**Mutating an Antibody Fv Against a Phage Tail Assembly Protein**

The target is a phage tail assembly protein from Gammaproteobacteria, or possibly one domain of it. The binder is an antibody Fv, a heavy-chain and a light-chain variable domain, and each chain is numbered sequentially from its first residue.

Target sequence: MAKDKGAVKVIEPVTLDTPIKRGDTEITQVYVKKPNSGSLRGTSLTDLMGMDVVGLMKVLPRITNPSLTEVEIQNMDPADLVQLGSELVGFLLPKSALPGYQED

Starting binder: VH: EVQLVESGGGLVKPGGSLRLSCAASGFTFMYVPMNWVRQAPGKGLEWVGRIRMMFNGGPTDYAAPVKGRFTISRDDSKNTLYLQMNSLKSEDTAVYYCTTKSHGGYSGSGLEYWGQGTLVTVSS VL: QSVLTQPPSVSGAPGQRVTISCTGSSSNIGAGRHVYWYQQLPGTAPKLIIYGNTNRPSGVPDRFSASKSGPSASLAITGLQAEDEADYYCQSVDRSLNYGLVFGTGTKVTVL

Folding the sequences together gives this model.
Amino acid sequence: MAKDKGAVKVIEPVTLDTPIKRGDTEITQVYVKKPNSGSLRGTSLTDLMGMDVVGLMKVLPRITNPSLTEVEIQNMDPADLVQLGSELVGFLLPKSALPGYQED
Amino acid sequence: EVQLVESGGGLVKPGGSLRLSCAASGFTFMYVPMNWVRQAPGKGLEWVGRIRMMFNGGPTDYAAPVKGRFTISRDDSKNTLYLQMNSLKSEDTAVYYCTTKSHGGYSGSGLEYWGQGTLVTVSS
Amino acid sequence: QSVLTQPPSVSGAPGQRVTISCTGSSSNIGAGRHVYWYQQLPGTAPKLIIYGNTNRPSGVPDRFSASKSGPSASLAITGLQAEDEADYYCQSVDRSLNYGLVFGTGTKVTVL
Repeated sequence: MAKDKGAVKVIEPVTLDTPIKRGDTEITQVYVKKPNSGSLRGTSLTDLMGMDVVGLMKVLPRITNPSLTEVEIQNMDPADLVQLGSELVGFLLPKSALPGYQED
Repeated sequence: EVQLVESGGGLVKPGGSLRLSCAASGFTFMYVPMNWVRQAPGKGLEWVGRIRMMFNGGPTDYAAPVKGRFTISRDDSKNTLYLQMNSLKSEDTAVYYCTTKSHGGYSGSGLEYWGQGTLVTVSS
Repeated sequence: QSVLTQPPSVSGAPGQRVTISCTGSSSNIGAGRHVYWYQQLPGTAPKLIIYGNTNRPSGVPDRFSASKSGPSASLAITGLQAEDEADYYCQSVDRSLNYGLVFGTGTKVTVL
């Protein structure tokens, strides 16, 4: 039997529609990591599930690679913000029995 | 399990209109963009268009051959994707697939979920 | 409209290795956009077999592998089996289509 290396999905980066400038370079791709309870501190799961900008500005810096700043998130293309937010929400959703999901 | 089921295909004369539906289940429809991809008989896959999430207004993008004639919409309360096709031409004859990527934590542009397609035939 | 160029067909005997090229441009693969590969068995919907240039979804055998270099990508099938006879498509994202999807022209793999 061939080994099944696809059992655990490799996280792909989000490619930004509008690159974020940092000096002479640009951020074009951003990885969103799985959050833990510390990453979500100071936010509401209901607000994050609704793509609340204030909540996303708090959480995304903690879980992005490269780590984005709140200023960069505040000023980014809304389409890119929704892309990043949907990746965050996806990590919250696999627990299907948990409306208003709580970290254990 | 994820399911996508297209419906509404059929025979239509050139210049006519047709509306396709795609019923989605088994995933959180509102958090993913949705695509239409078509395949003419004996030909390759061709991207038709995409509708993004409604959180920022559901922006749509279309391939050049269909822009201005086709309209993609979605109803997240019904987990349903639509394709309104107007001013149909013989070159629009194809199987139309509803398709999307995996939701959340899997950000790429790969289309993991596909329906079985619905045939649209445009013929005089 | 942008397309990714693939050979129309390739063939091999059982157990052999075949490769399928996928050539894009500076507005898609050449801009660093990822490549995805699909297998389409006769009469069925396409199935994703490679994502993110090189990764296999669960259930795809490791005899399928892929690589990317510059504006081009390649799918390899080793240990070719009769069940691999299908059409194969590469896919990427094209900047000129407001990051819409672009497919390859398709390659028919025939097992001799």

No binding has been measured for anything described here: the structures, and every effect of a mutation, are predictions. In the starting model the heavy chain lies mostly against helical parts of the target, around Met49, Val82, Glu87 and Val89, and reaches Leu93 in the loop beyond. The light chain covers a loop that runs from about Asp4 to Asp17 and includes Val10, Glu12 and Pro13. Each step below mutates the best design so far, called the parent.

Step 1 combines heavy-chain Y31F in CDR-H1 with light-chain H34S in CDR-L1. Predicted binding is reduced, so the parent stays as it is. Heavy-chain Tyr31 hydrogen-bonds to the backbone of target Met49 and packs against Met49, Met51, Val89 and Leu93; Phe31 keeps only Leu93. Light-chain His34 hydrogen-bonds to target Glu12 and packs on Glu12 and Pro13, while Ser34 keeps just the hydrogen bond. A likely reason is that both replacements give up contacts, but the two effects cannot be separated.

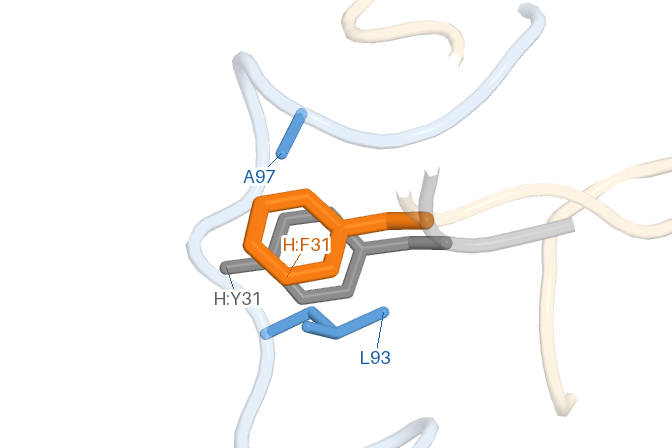
Heavy-chain Y31F near target Leu93 and Ala97, with the old side chain in gray, the new one in orange and the target's residues in blue. Throughout, dashed lines are the polar contacts of just the one model drawn; the text counts only contacts that most of the models share.

Step 2 pairs heavy-chain T28F, in CDR-H1, with light-chain Y99R, in CDR-L3. Predicted binding is improved, and both mutations enter the parent. Heavy-chain Thr28 hardly reaches target Leu93, whereas Phe28 packs on Leu93, Ala97 and Leu98. Light-chain Tyr99 only packs on target Asp17; Arg99 also forms a salt bridge with it and a hydrogen bond to its backbone. More hydrophobic contact on one side and paired opposite charges on the other plausibly both help, though neither is tested alone.

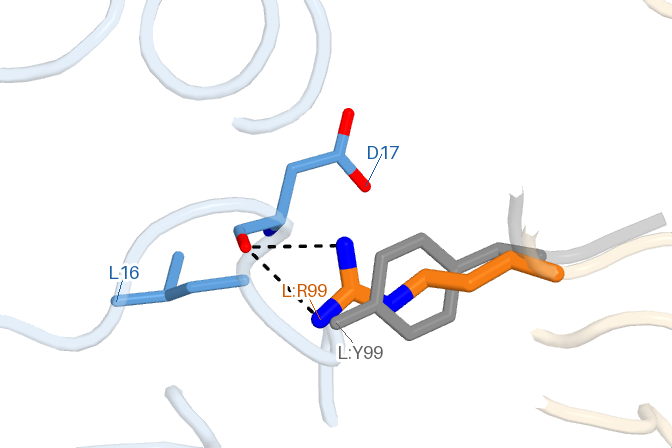
Light-chain Y99R beside target Leu16 and Asp17.

Step 3 brings together heavy-chain Y31I and heavy-chain S107A, the latter in CDR-H3. The predicted effect is negative, and the parent is kept. Ile31 packs only on target Val89, without the hydrogen bond to Met49 or the contacts with Met49, Met51 and Leu93. Ser107 hydrogen-bonds to the backbone of target Glu12 and packs on Glu87; Ala107 packs on Val14 and Glu87 but has no hydroxyl to bond with. Each mutation removes a polar group that was in use, which may be why the pair does worse.

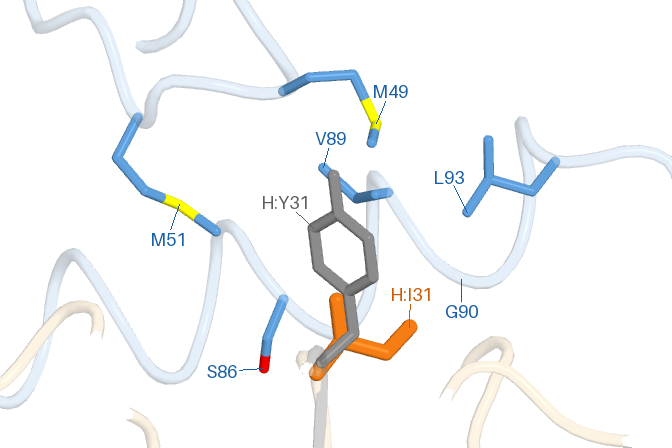
Heavy-chain Y31I among target Met49, Met51, Ser86, Val89, Gly90 and Leu93.

Step 4 joins heavy-chain F55W in CDR-H2 to heavy-chain Y106R in CDR-H3. This pair is expected to reduce affinity, and the parent does not change. Trp55 keeps Phe55's packing on target Gly50, Met51 and Val82 and adds a hydrogen bond to the backbone of Gly50. Arg106 gives up Tyr106's packing on Lys9 and Ile11 and hydrogen-bonds instead to the backbone of Gly90, Phe91 and Leu93. One possible cause is the placing of a positive charge in a region that already holds target Lys9.

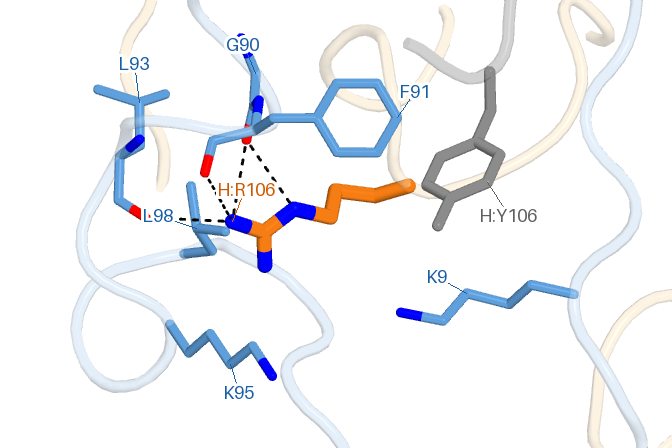
Heavy-chain Y106R with target Lys9, Gly90, Phe91, Leu93, Lys95 and Leu98.

Step 5 makes two light-chain mutations, Y36L in CDR-L1 and R99Y, which restores the starting residue in CDR-L3. Predicted binding is strongly reduced, and the parent carries on unaltered. Tyr36 hydrogen-bonds to target Glu12 and packs on it; Leu36 has no steady contact with the target. Tyr99 still packs on Asp17 but lacks the salt bridge and hydrogen bond of Arg99. Nearby, light-chain Tyr51 no longer packs on Val10. Losing polar partners for two acidic target residues could account for the drop.

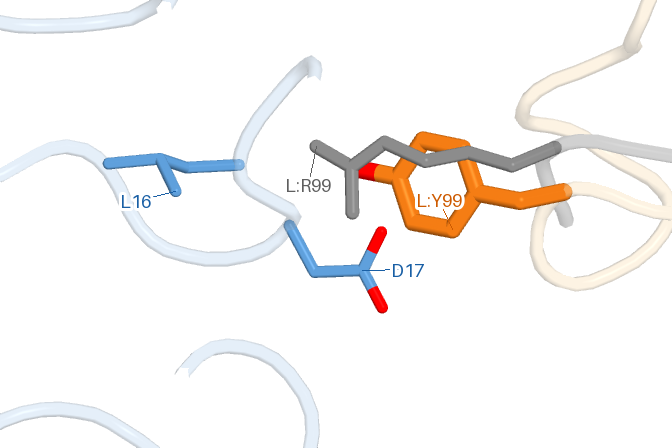
Light-chain R99Y beside target Leu16 and Asp17.

Step 6 couples heavy-chain Y31D with light-chain Y36L. Again the predicted effect is strongly negative, and the parent remains. The model does not place either new side chain reliably, so their contacts cannot be described. What is known is what they replace: Tyr31's hydrogen bond and packing around target Met49, and Tyr36's contacts with Glu12. An acidic side chain is probably a poor substitute for an aromatic one among Met49, Met51, Val89 and Leu93.

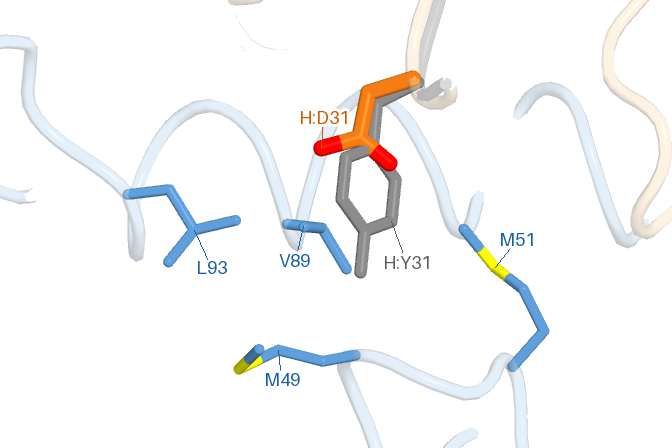
Heavy-chain Y31D near target Met49, Met51, Val89 and Leu93.

Step 7 changes two heavy-chain residues of CDR-H2, R52Y and F55S. Together they are expected to reduce affinity greatly, and neither is kept. Arg52 forms a salt bridge with target Asp17, while Tyr52 packs on Val82 instead. Phe55 packs on Gly50, Met51 and Val82, but Ser55 touches only Gly50. The whole binder also shifts, and Tyr31 loses its hydrogen bond to Met49. The loss of a charge pair and of a large hydrophobic side chain is a reasonable explanation for the pair as a whole.

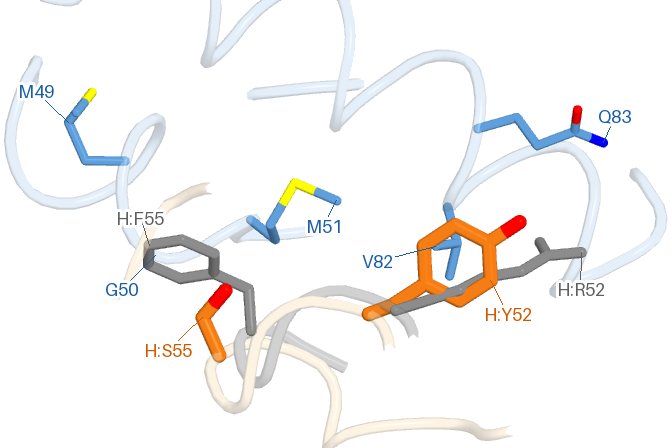
Heavy-chain R52Y/F55S near target Met49, Gly50, Met51, Val82 and Gln83.

Step 8 tests heavy-chain S102L, in CDR-H3, alongside light-chain Y36F. Predicted binding falls sharply, leaving the parent in place. Ser102 hydrogen-bonds to target Lys9, and Leu102 finds no steady contact. Phe36 differs from Tyr36 only by a missing hydroxyl, yet it too has no steady contact, and Glu12 loses that partner. The binder shifts, and light-chain His34 and Tyr51 lose their hydrogen bonds to Glu12 and to the backbone of Val10. Both mutations strip a polar group from beside a charged target residue, which may be what unsettles the fit.

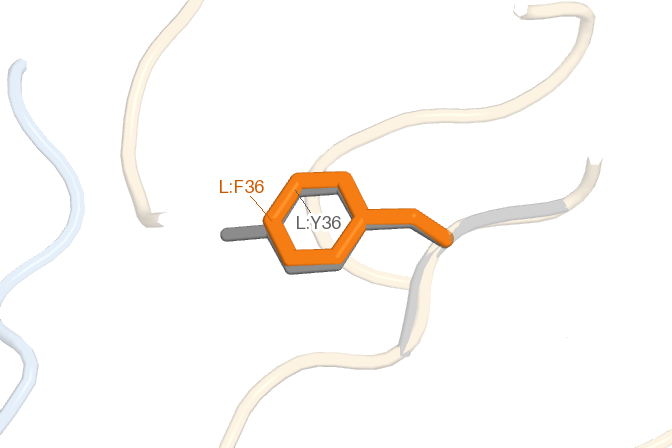
Light-chain Y36F, with no target residue close enough to be drawn.

Step 9 sets heavy-chain Y31F beside light-chain G52P, in CDR-L2. The predicted effect is strongly negative, and the parent is retained. This time Phe31 preserves all of Tyr31's packing and lacks only the hydrogen bond to Met49. Light-chain Gly52 hardly meets target Glu12; Pro52 packs on it, but His34, Tyr36 and Tyr51 all lose contacts around the same loop. The bulkier, more rigid proline may disturb its neighbors, though its share of the effect is not isolated.

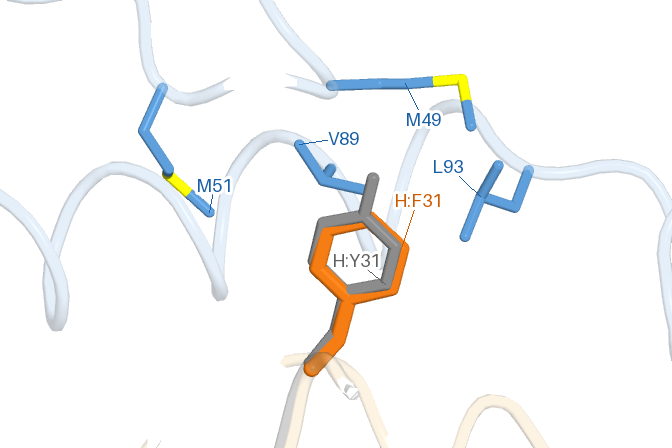
Heavy-chain Y31F near target Met49, Met51, Val89 and Leu93.

Step 10 applies light-chain R33H, in CDR-L1, and light-chain R99T. Predicted binding is improved, and both mutations join the parent. Arg33 packs on target Thr15, while His33 only brushes Thr15 and Gln29. Thr99 gives up Arg99's salt bridge yet still hydrogen-bonds to Asp17 and packs on it. Tyr36 loses its packing on Glu12 but not its hydrogen bond. On balance contacts are lost, so they do not explain the gain; they show only that a small polar residue can still serve Asp17.

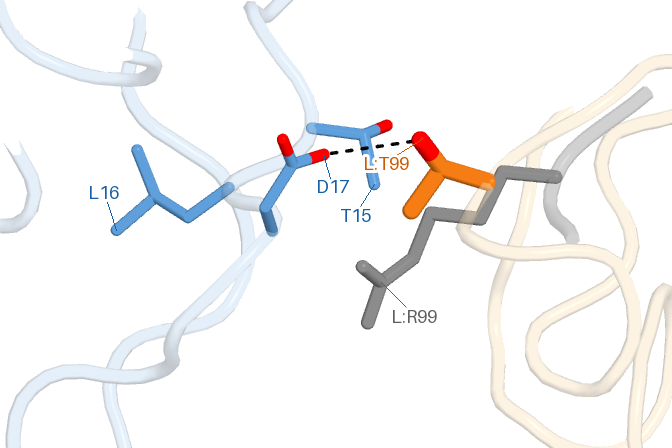
Light-chain R99T near target Thr15, Leu16 and Asp17.

Step 11 puts heavy-chain F27L, in CDR-H1, together with light-chain H34E. Predicted binding is reduced, and the parent stands. Heavy-chain position 27 sits at the edge, where Phe27 grazes target Leu98 and Leu27 grazes Leu98 and Pro99. Glu34 keeps His34's packing on Pro13 but trades the hydrogen bond to Glu12 for one to Gln29. That trade is perhaps unfavorable, even though light-chain Tyr36 regains its packing on Glu12.

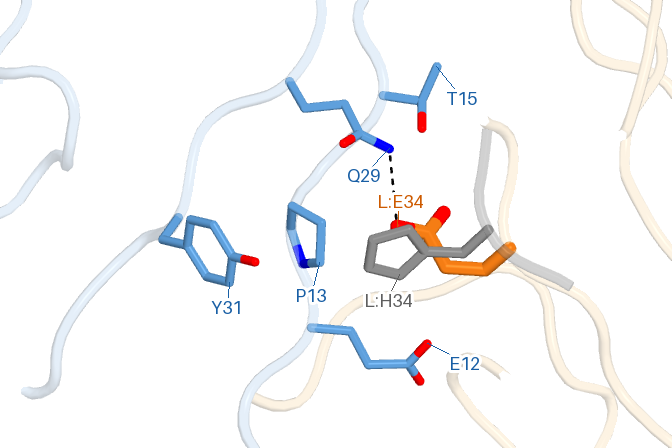
Light-chain H34E among target Glu12, Pro13, Thr15, Gln29 and Tyr31.

Step 12 takes heavy-chain H103P, in CDR-H3, with light-chain Y51M, in the framework. Predicted binding is essentially unchanged, so neither is carried forward. His103 and Pro103 both touch the target only lightly, near Gly90. Tyr51 hydrogen-bonds to the backbone of target Val10 and packs on Val10 and Glu12, whereas Met51 merely grazes Glu12. Elsewhere, heavy-chain Met53 gains packing on Gln83 and Ser86, and Tyr106 on Val10. Perhaps these gains offset the losses, but the contacts do not settle it.

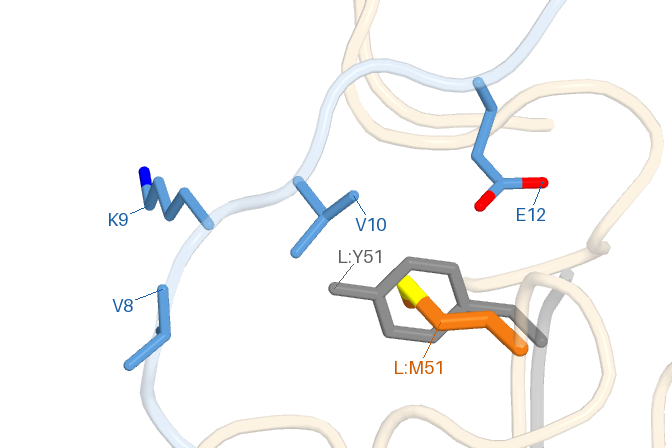
Light-chain Y51M near target Val8, Lys9, Val10 and Glu12.

Step 13 joins heavy-chain F28T, a return to the starting residue, to heavy-chain G105Y in CDR-H3. The pair is expected to reduce affinity, and the parent is unchanged. Thr28 replaces Phe28's packing on target Leu93, Ala97 and Leu98 with one hydrogen bond to the backbone of Ala97. Tyr105 packs on Lys9 and Phe91 but loses Gly105's backbone hydrogen bond to Glu87, while neighboring Tyr106 loses Ile11 and Phe91. A bulky side chain at 105 may crowd out Tyr106.

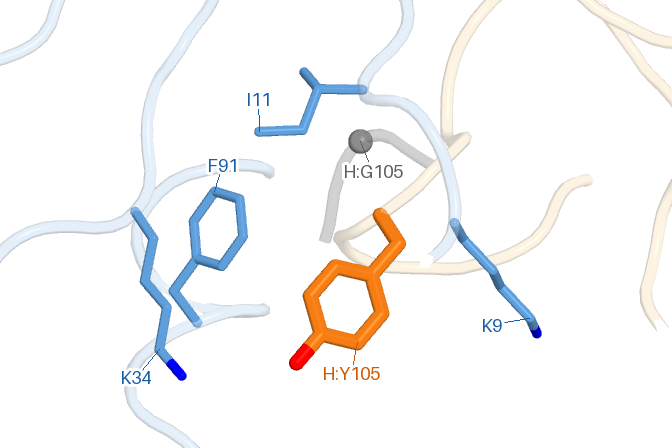
Heavy-chain G105Y near target Lys9, Ile11, Lys34 and Phe91.

Step 14 unites heavy-chain G105L and light-chain H34R. Here too the predicted effect is negative, and the parent holds. Leu105 packs on target Phe91 but loses both of Gly105's backbone hydrogen bonds, to Glu12 and Glu87, and Tyr106 again loses Phe91. Arg34 still packs on Pro13, but its hydrogen bond goes to target Tyr31 rather than Glu12. As with Tyr105, added size at this glycine is a plausible part of the problem.

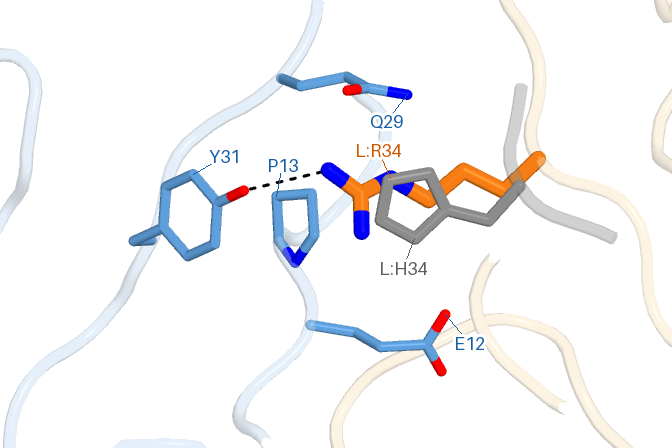
Light-chain H34R among target Glu12, Pro13, Gln29 and Tyr31.

Step 15 pairs heavy-chain Y31F with light-chain H34R. Predicted binding is reduced, and the parent is left alone. Phe31 keeps all the packing on Met49, Met51, Val89 and Leu93, and only the hydrogen bond to Met49 disappears. Arg34 once more bonds to target Tyr31 instead of Glu12. Packing gained by heavy-chain Met53 on Ser86 and by light-chain Tyr36 on Glu12 does not make up the difference. The two lost hydrogen bonds are the likeliest reason.

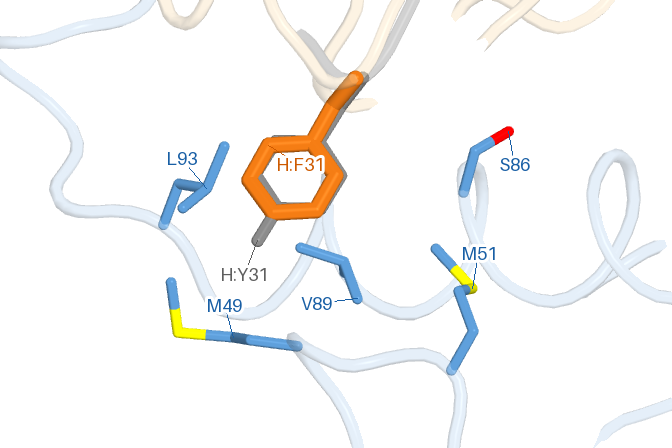
Heavy-chain Y31F near target Met49, Met51, Ser86, Val89 and Leu93.

The best design is therefore the parent formed at step 10. It differs from the start by heavy-chain T28F and light-chain R33H/Y99T, and its predicted binding is greatly improved over the start.

Final binder: VH: EVQLVESGGGLVKPGGSLRLSCAASGFFFMYVPMNWVRQAPGKGLEWVGRIRMMFNGGPTDYAAPVKGRFTISRDDSKNTLYLQMNSLKSEDTAVYYCTTKSHGGYSGSGLEYWGQGTLVTVSS VL: QSVLTQPPSVSGAPGQRVTISCTGSSSNIGAGHHVYWYQQLPGTAPKLIIYGNTNRPSGVPDRFSASKSGPSASLAITGLQAEDEADYYCQSVDRSLNTGLVFGTGTKVTVL

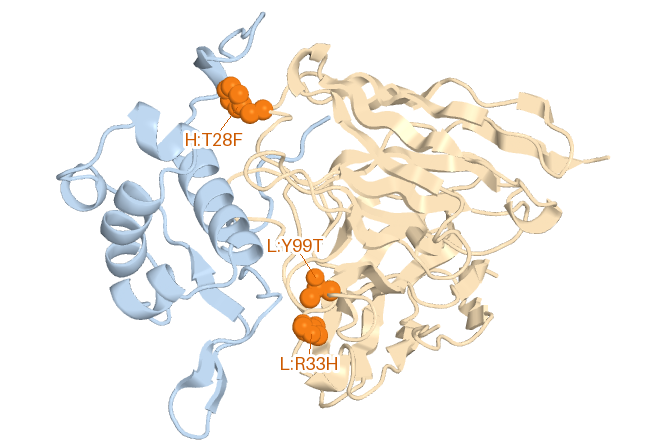
The whole final complex, with the target in pale blue, the binder in pale orange and the side chains that differ from the start as orange spheres.

What does this target want from a binder? On the heavy chain, the predictions favor an aromatic residue with a hydroxyl at 31, since Phe, Ile and Asp all appear in weaker pairs, and a large hydrophobic one at 28, facing Leu93, Ala97 and Leu98. They also favor keeping Arg52 opposite Asp17, an aromatic residue at 55 over Met51 and Val82, glycine at 105 and tyrosine at 106. On the light chain, they favor Tyr36 and His34, which both hydrogen-bond to Glu12. Every pair that alters Tyr36 is predicted to do much worse, and Ser, Glu and Arg at 34 all come in weaker pairs. Position 99 wants a polar side chain that can hydrogen-bond to Asp17, and Thr there belongs to the best design. The things to avoid are an acidic residue at heavy-chain 31, bulk at heavy-chain 105, proline at light-chain 52 and the loss of polar groups facing Glu12. Because every step changes two residues at once, these are leanings for each position, not proven single effects.